The target is a PWI domain-containing protein from the tapeworm Rodentolepis nana, and the sequence used here may be just one domain of it. Its site is a largely helical surface with adjoining loops, where hydrophobic side chains lie among acidic and small polar ones. The binder is a helical minibinder of 74 residues. All structures and binding effects described here are computed, and none is measured.

Target sequence: MLTGSIITLTPKARQELEKWCVNKLSAFQTGNVDIPTLISVLCDMEEDQDVLECIESSFGKSQRVSNFSKAFVEKRANLMGATA

Starting binder sequence: MSEEEKERKIERITERVMEFFEEELRNFPGMEDVFRFLARRIARRIVNEDPEISVETAVRAAVRVLRRFLRRLQ

The predicted pose of the binder on its target:
Amino acid sequence: MLTGSIITLTPKARQELEKWCVNKLSAFQTGNVDIPTLISVLCDMEEDQDVLECIESSFGKSQRVSNFSKAFVEKRANLMGATA
Amino acid sequence: MSEEEKERKIERITERVMEFFEEELRNFPGMEDVFRFLARRIARRIVNEDPEISVETAVRAAVRVLRRFLRRLQ
């Protein structure tokens, strides 16, 4: 079975991803957005396109949002690969 | 059904779901746009899987799904 490496972050990798998100999003002008709740939502997103759309709903469409979305997907993939 | 008609249906379902959770959303200030995104995503999935679903039935289904998400945030 090849599914064991596809689907999960370890608890440590999830914590690392969440910490990374706090740092990256704190540089945004977030206004009233509840950042911890947003991060929980993003980490539950299975699809890369859903990540982008979720960020756009919070901050609008911009290059900054697109860059964050791409960086998030890459960070998550690296954390999954590092556990191999 | 045209893409325009489908998108209008999805938006009707989304707004009805947001109205349903209006009071609970006050527990999450600043999150309305995120929760609308979630509601729209759920509505789009429901309509794509059953384009003939009634708005009322789709709203009930979407409310059940979104309620589970909101419970996890507590």

The starting design, which is the first running best, docks mainly through its second helix. There, binder Met31 rests against target Asp34, Thr37 and Leu38, and binder Asp33 against target Ser57. Binder Val34 and Leu38 both meet target Val41. Binder Phe37 covers target Met45, Asp50, Glu53 and Cys54, while binder Arg41 forms a salt bridge with that same Asp50. From the third helix, binder Leu73 reaches target Thr37.

In round 1, F37M, compared with the running best, is predicted to roughly preserve affinity for the target. Methionine at this second-helix position keeps the contacts with target Met45 and Cys54 but gives up those with Asp50 and Glu53. Its flexible, greasy side chain apparently serves the sulfur-containing part of the patch about as well as the ring does. With no gain, Phe37 stays in the binder.

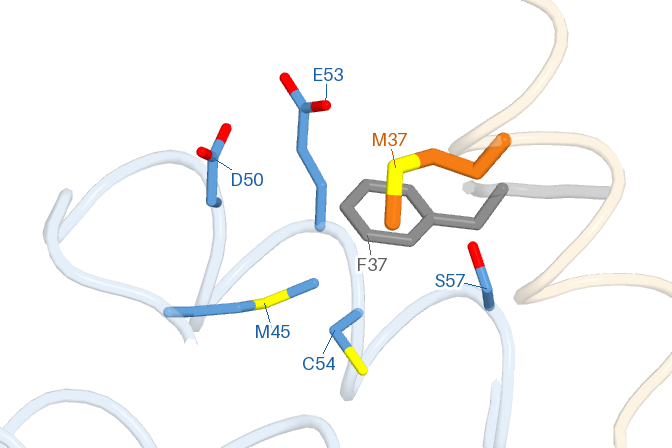
F37M near target Met45, Asp50, Glu53 and Cys54, with the old side chain gray, the new one orange and target residues blue. These views use one predicted model apiece and draw its polar contacts as dashes; a bond that most other predictions lack is treated as absent in the text.

If P29K+G30S+R41D is made, in round 2, the binder is expected to bind worse. No reliable docked structure emerges. Binder Pro29 and Gly30, in the loop before the second helix, only graze the target around Asn32, whereas Arg41 pairs with target Asp50. Replacing that arginine with an acid would invite repulsion, although the two loop mutations may also contribute.

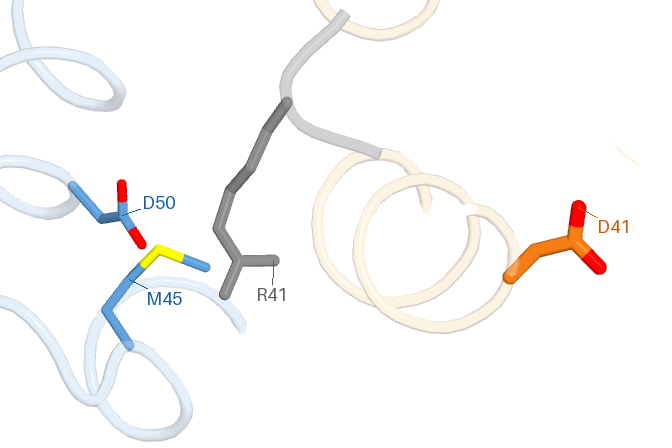
R41D, laid onto the earlier design's pose, with target Met45 and Asp50.

One would expect the M31Y+V34L+F37I variant of round 3 to bind more weakly than the running best. Again the binder cannot be placed with confidence. The mutations reshape the second helix where it meets target Thr37, Leu38, Val41 and Met45. The face stays largely hydrophobic, which suggests that shape matters too, but no single mutation can be blamed.

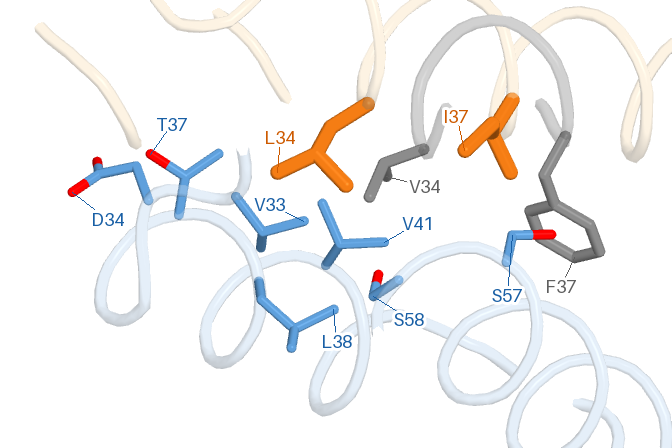
V34L and F37I with target Thr37, Leu38, Val41, Ser57 and Ser58.

The binder with A61R, in round 4, is predicted to about match the running best. Neither alanine nor arginine at this third-helix position makes a lasting contact with the target. The added positive charge seems to achieve little without an acidic partner in reach, and it is not kept.

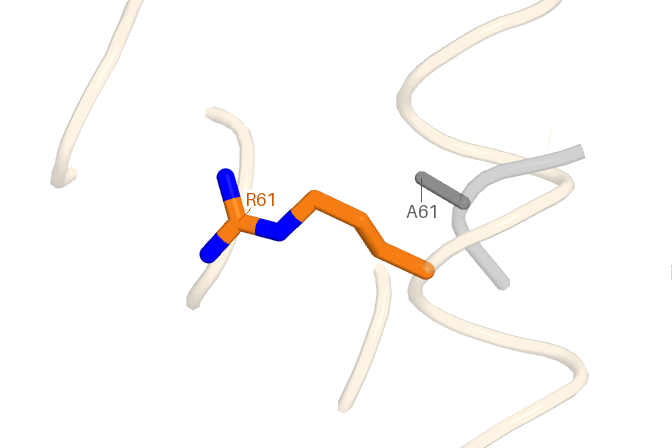
A61R, with no target residue close enough to be drawn.

Round 5 places F37W+R41K+N48D on the binder, and computed affinity increases greatly. Binder Trp37 covers the same patch as the phenylalanine, extends to target Ser57 and hydrogen-bonds to target Glu53. Binder Lys41 maintains the salt bridge to target Asp50, and binder position 48 stays clear of the target before and after. An indole offers both a broad face and an NH donor, so it plausibly suits a hydrophobic patch edged with acids, though its share of the gain is not isolated.

The surrounding contacts shift as well. Binder Pro29 gains a backbone-to-backbone hydrogen bond with target Asp34, and binder Val34 settles against target Ser58. Binder Leu73 moves from target Thr37 to Ser40, while binder Leu38 leaves target Val41. This variant becomes the running best, carrying all three mutations forward.

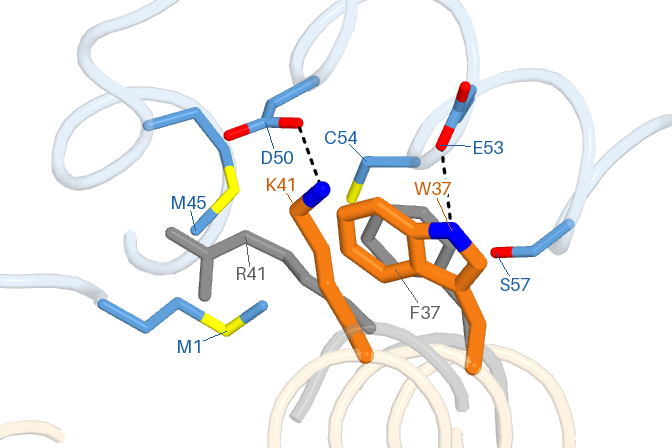
F37W and R41K with target Met45, Asp50, Glu53, Cys54 and Ser57.

When P29I+V34L+L73M is introduced in round 6, predicted binding is greatly weakened. Binder Ile29 lacks the backbone bond to target Asp34. Binder Leu34 lies against target Leu38 and Val41 in place of Ser58, and binder Met73 trades target Ser40 and Val41 for Thr37. Even the unchanged binder Trp37 loses its bond to target Glu53, suggesting that the whole binder sits differently.

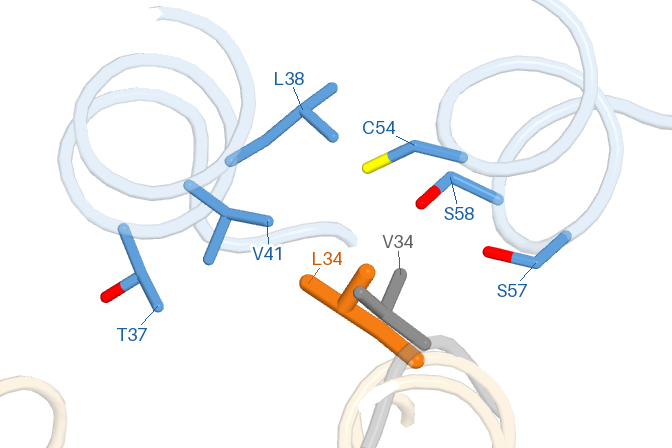
V34L with target Leu38, Val41 and Ser58.

In round 7, I42M+R45L+F69L is predicted to reduce affinity for the target. Binder positions 42 and 45, on the second helix, go from no stable contact to merely brushing target Met1 and Leu2, respectively. On the third helix, binder Phe69 lies against target Val41 and Asp44, but leucine only skims Asp44. The lost ring surface is a likely cost, although the mutations are not separated.

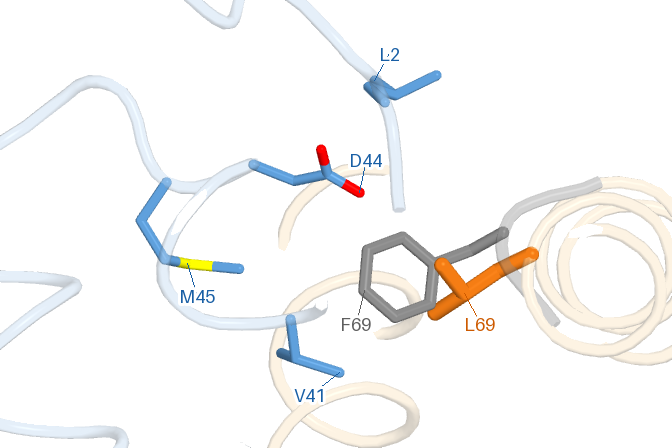
F69L with target Leu2, Val41, Asp44 and Met45.

If N27E+P29S+F35L is made, in round 8, the binder is expected to bind much worse. Binder Glu27 and Leu35 lose the faint contacts of their predecessors. Binder Ser29 hydrogen-bonds to target Asn32, and the backbone bond with target Asp34 passes to binder Gly30. Binder Phe28, Met31 and Val34 come away from target Thr37, Leu38 and Ser58, respectively. The loop appears to slip along the target, and its new bonds do not seem to compensate.

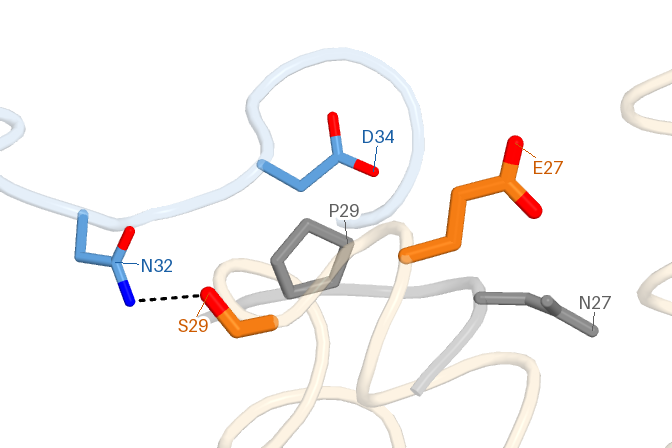
P29S and N27E with target Asn32 and Asp34.

One would expect the L73V variant of round 9 to bind more weakly than the running best. Near the end of the binder's third helix, leucine touches target Ser40 and Val41, whereas valine meets Thr37. Binder Ile42 picks up target Leu2, without rescuing the result. Valine's shorter reach and poorer fit to helical geometry may both count against it.

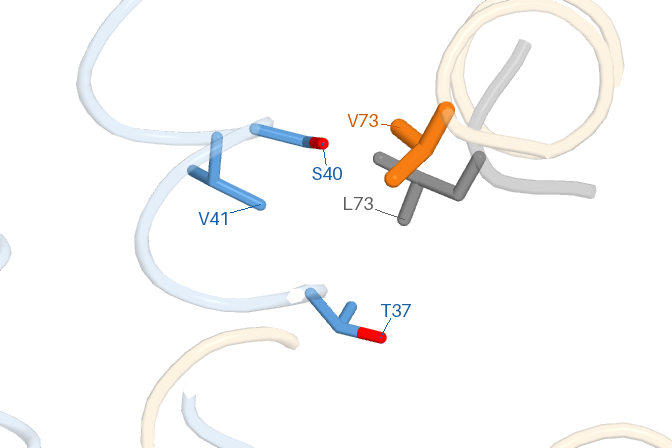
L73V with target Thr37, Ser40 and Val41.

The binder with F69Y, in round 10, is predicted to outbind the running best. Tyrosine retains the ring's packing against target Val41 and Asp44 and adds a hydrogen bond to Asp44. Since a hydroxyl is the only chemical difference, that bond is the natural explanation. Binder Leu73 lets go of target Ser40 and Val41, so those contacts are apparently dispensable here. Tyr69 joins the running best.

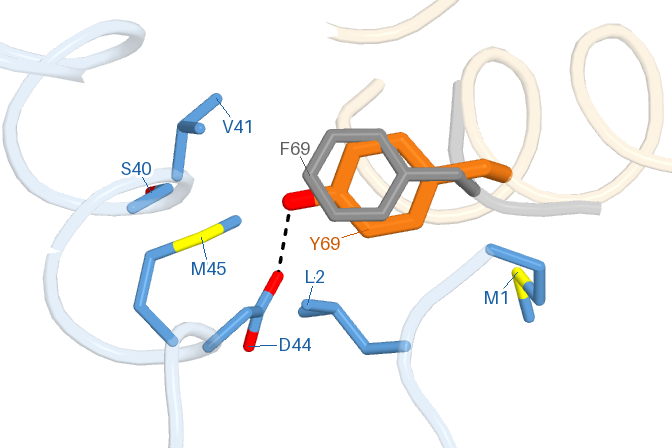
F69Y with target Ser40, Val41, Asp44 and Met45.

Round 11 places D33Y+W37N+Y69G on the binder, and computed affinity decreases sharply. The complex has no trustworthy structure. Binder Asp33 makes only glancing contact with target Ser57, but the other mutations remove the rings that bond to target Glu53 and Asp44. Asparagine has little surface to offer and glycine has no side chain, so their combined loss of packing probably dominates.

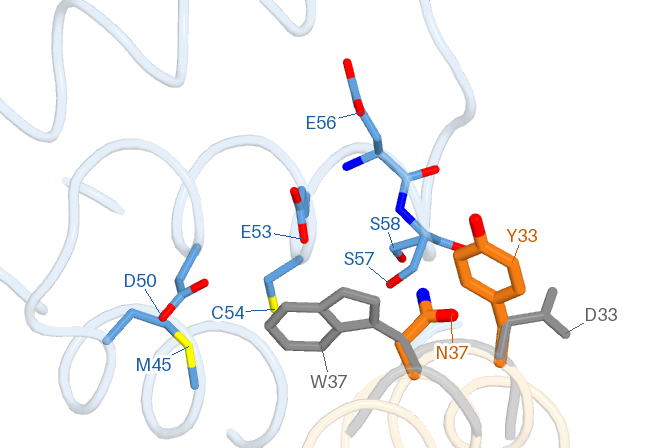
W37N and D33Y, laid onto the earlier design's pose, with target Met45, Glu53, Cys54 and Ser57.

When D33P+W37F+V65T is introduced in round 12, predicted binding is weakened. Binder Phe37 still covers the patch around target Met45 and Cys54 but loses Ser57 and the hydrogen bond to Glu53. Binder Pro33 now leans on target Ser57, Thr65 loses a slight touch with target Met1, and Val34 shifts from target Ser58 to Val41. The result fits a preference for tryptophan, although proline in a helix may carry its own penalty.

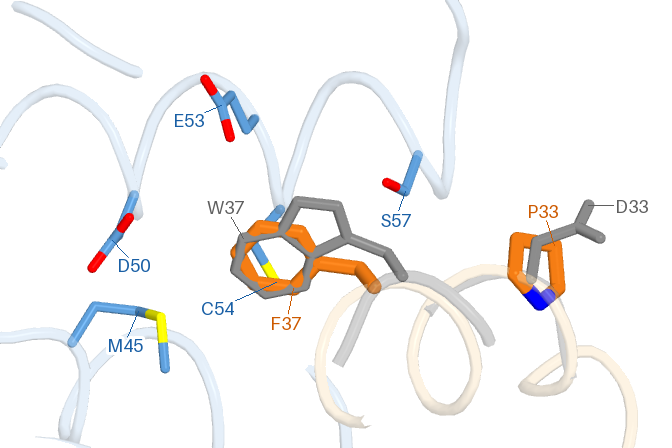
W37F and D33P with target Met45, Glu53, Cys54 and Ser57.

In round 13, F28W+K41R+Y69F is predicted to reduce affinity substantially. In the binder's loop, Trp28 keeps its contact with target Thr37 and adds a hydrogen bond to it, but Pro29 loses its backbone bond to target Asp34. Binder Arg41 preserves the salt bridge to target Asp50. Binder Phe69 gives up the bond to target Asp44, reversing round 10, which probably explains part of the decline.

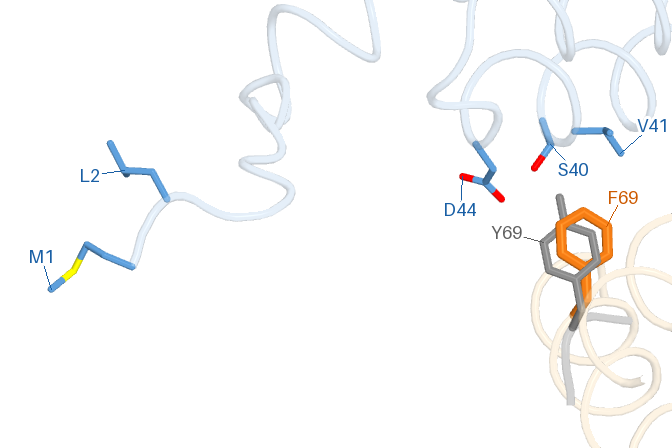
Y69F with target Ser40, Val41 and Asp44.

If V34A is made, in round 14, the binder is expected to bind much worse. The binder's valine sits against target Ser58, whereas alanine only grazes target Leu38, Cys54, Ser57 and Ser58. A new contact between binder Lys41 and target Leu2 does not offset this. Because the mutation is made alone, it shows how much this position matters, most likely because valine fills a space that alanine leaves partly empty.

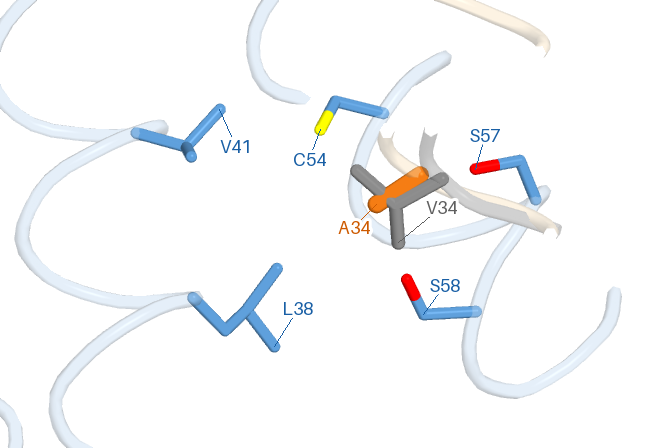
V34A with target Leu38, Cys54, Ser57 and Ser58.

One would expect the E19K+P29K+Y69I variant of round 15 to bind far more weakly than the running best. Binder position 19, on the first helix, stays off the target, and Lys29 retains the backbone bond to target Asp34, so that bond does not require proline. Binder Ile69, however, loses both the packing on target Val41 and Asp44 and the hydrogen bond, making it the likeliest cause.

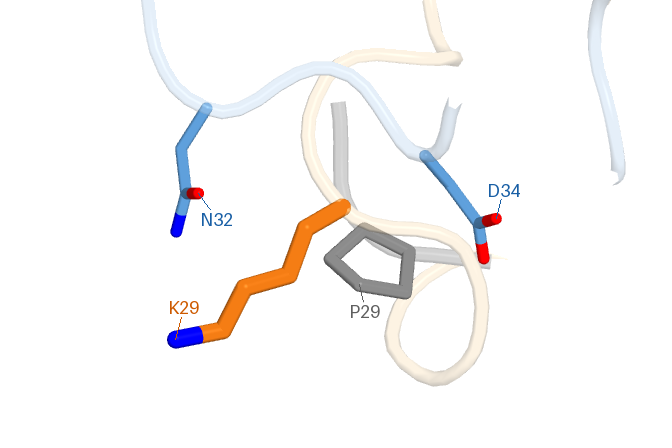
P29K with target Asn32 and Asp34.

The binder with G30N+V34T+Y69M, in round 16, is predicted to underperform the running best by a wide margin. Its position on the target is uncertain, so new contacts cannot be read. Binder Thr34 brings polarity to the spot beside target Ser58, Met69 lacks a hydroxyl for target Asp44, and Asn30 replaces a flexible loop glycine. Any of these could contribute.

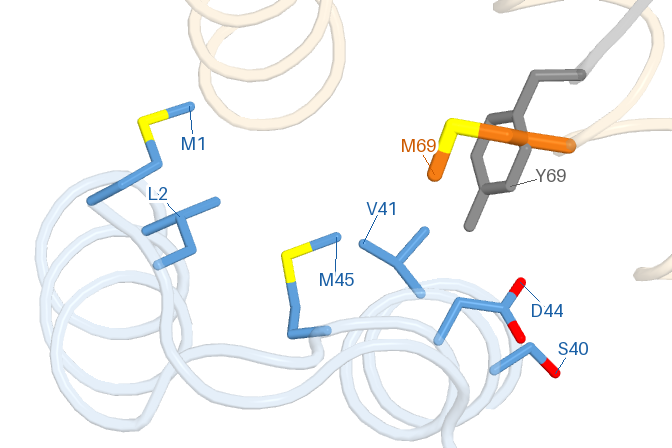
Y69M with target Val41, Asp44 and Met45.

Round 17 places R68N on the binder, and computed affinity is about equal to that of the running best. Although it neighbors Tyr69, this third-helix position makes no persistent target contact with either side chain. Binder Pro29 gains some packing against target Asp34, to no clear benefit, and the mutation is not adopted.

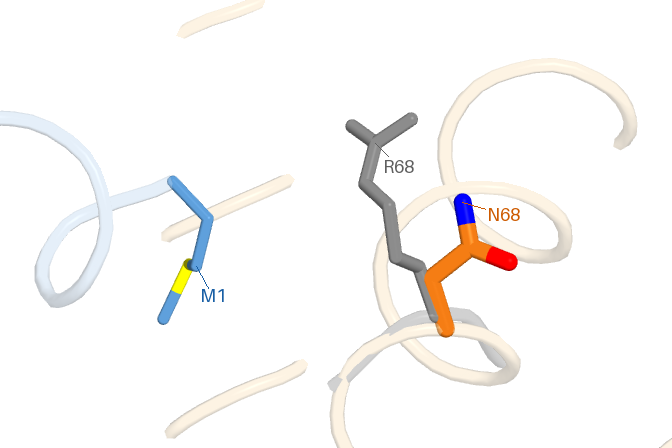
R68N with target Met1.

When F28Y+K41E+I42T is introduced in round 18, predicted binding is severely weakened. Binder Glu41 forfeits the salt bridge to target Asp50 and lies near the like charge of target Glu53. Binder Tyr28 loosens the contact with target Thr37, and Thr42 no longer packs against target Met1. Binder Arg45 takes over the pairing with target Asp50, yet the Pro29 and Trp37 hydrogen bonds both disappear. Charge repulsion is a plausible contributor, as in round 2.

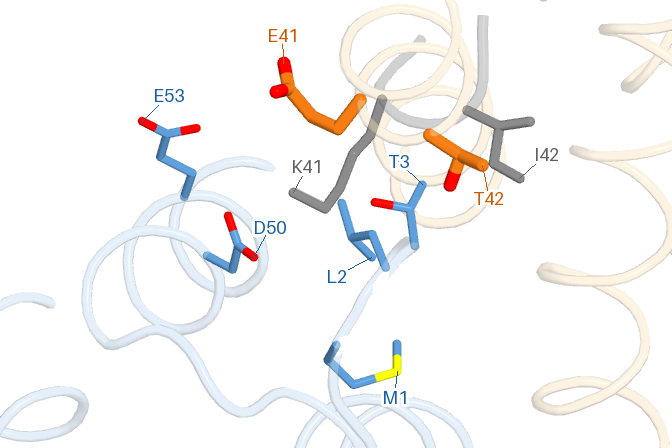
K41E and I42T with target Met1, Leu2, Asp50 and Glu53.

In round 19, V34P is predicted to reduce affinity greatly. The binder's valine rests against target Ser58, but with proline no dependable complex is obtained. Proline lacks a backbone NH and restricts the chain, so it may distort the second helix as well as fit the space poorly.

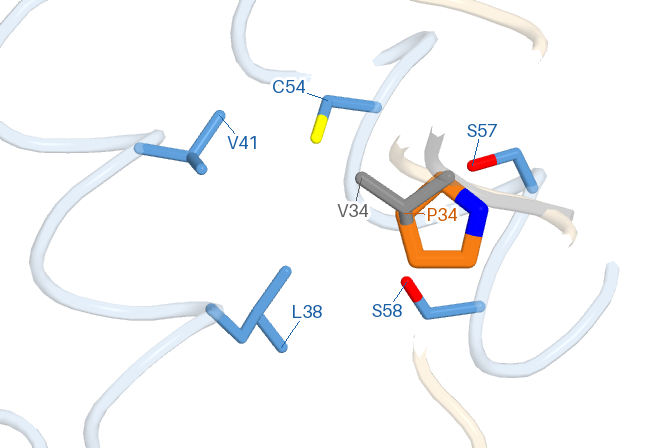
V34P with target Leu38, Val41, Cys54 and Ser58.

The best design overall is therefore that of round 10, which carries F37W+R41K+N48D+F69Y. It is predicted to bind far better than the starting design, and its interface is modelled with confidence.

Final binder sequence: MSEEEKERKIERITERVMEFFEEELRNFPGMEDVFRWLARKIARRIVDEDPEISVETAVRAAVRVLRRYLRRLQ

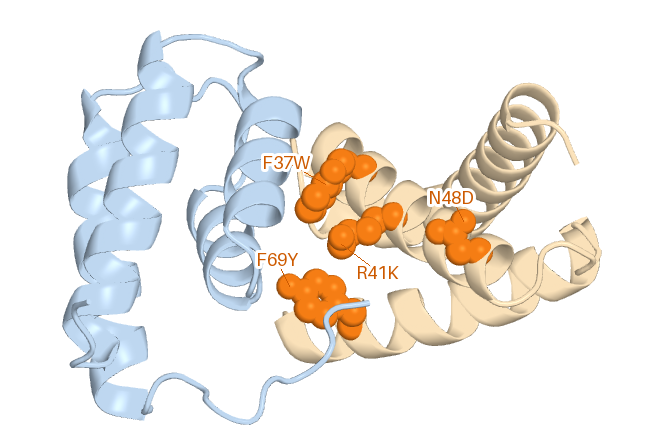
The whole final complex, with the target pale blue, the binder pale orange and side chains that differ from the start as orange spheres.

The predictions favor a binder that pairs aromatic packing with hydrogen bonds to this target's acids. At binder position 69 they favor tyrosine, lying on target Val41 and bonding to Asp44. At binder position 37 they point to tryptophan, covering target Met45 and Cys54 and bonding to Glu53, although that evidence comes from combined mutations. Binder position 41 is best kept positive, with lysine or arginine facing target Asp50. Binder position 34 calls for valine beside target Ser58, since alanine and proline each fare much worse alone, and the combinations containing leucine or threonine also lose ground.

Around these, the favored design keeps binder Phe28, Pro29 and Met31 against the target's Asp34 to Leu38 stretch, binder Ile42 against target Met1, and leucine in preference to valine at binder position 73. The predictions argue against an acid at binder position 41, a non-aromatic residue at 69, and changes that displace the loop. The mutations tried away from the interface, at binder positions 61 and 68, make little predicted difference.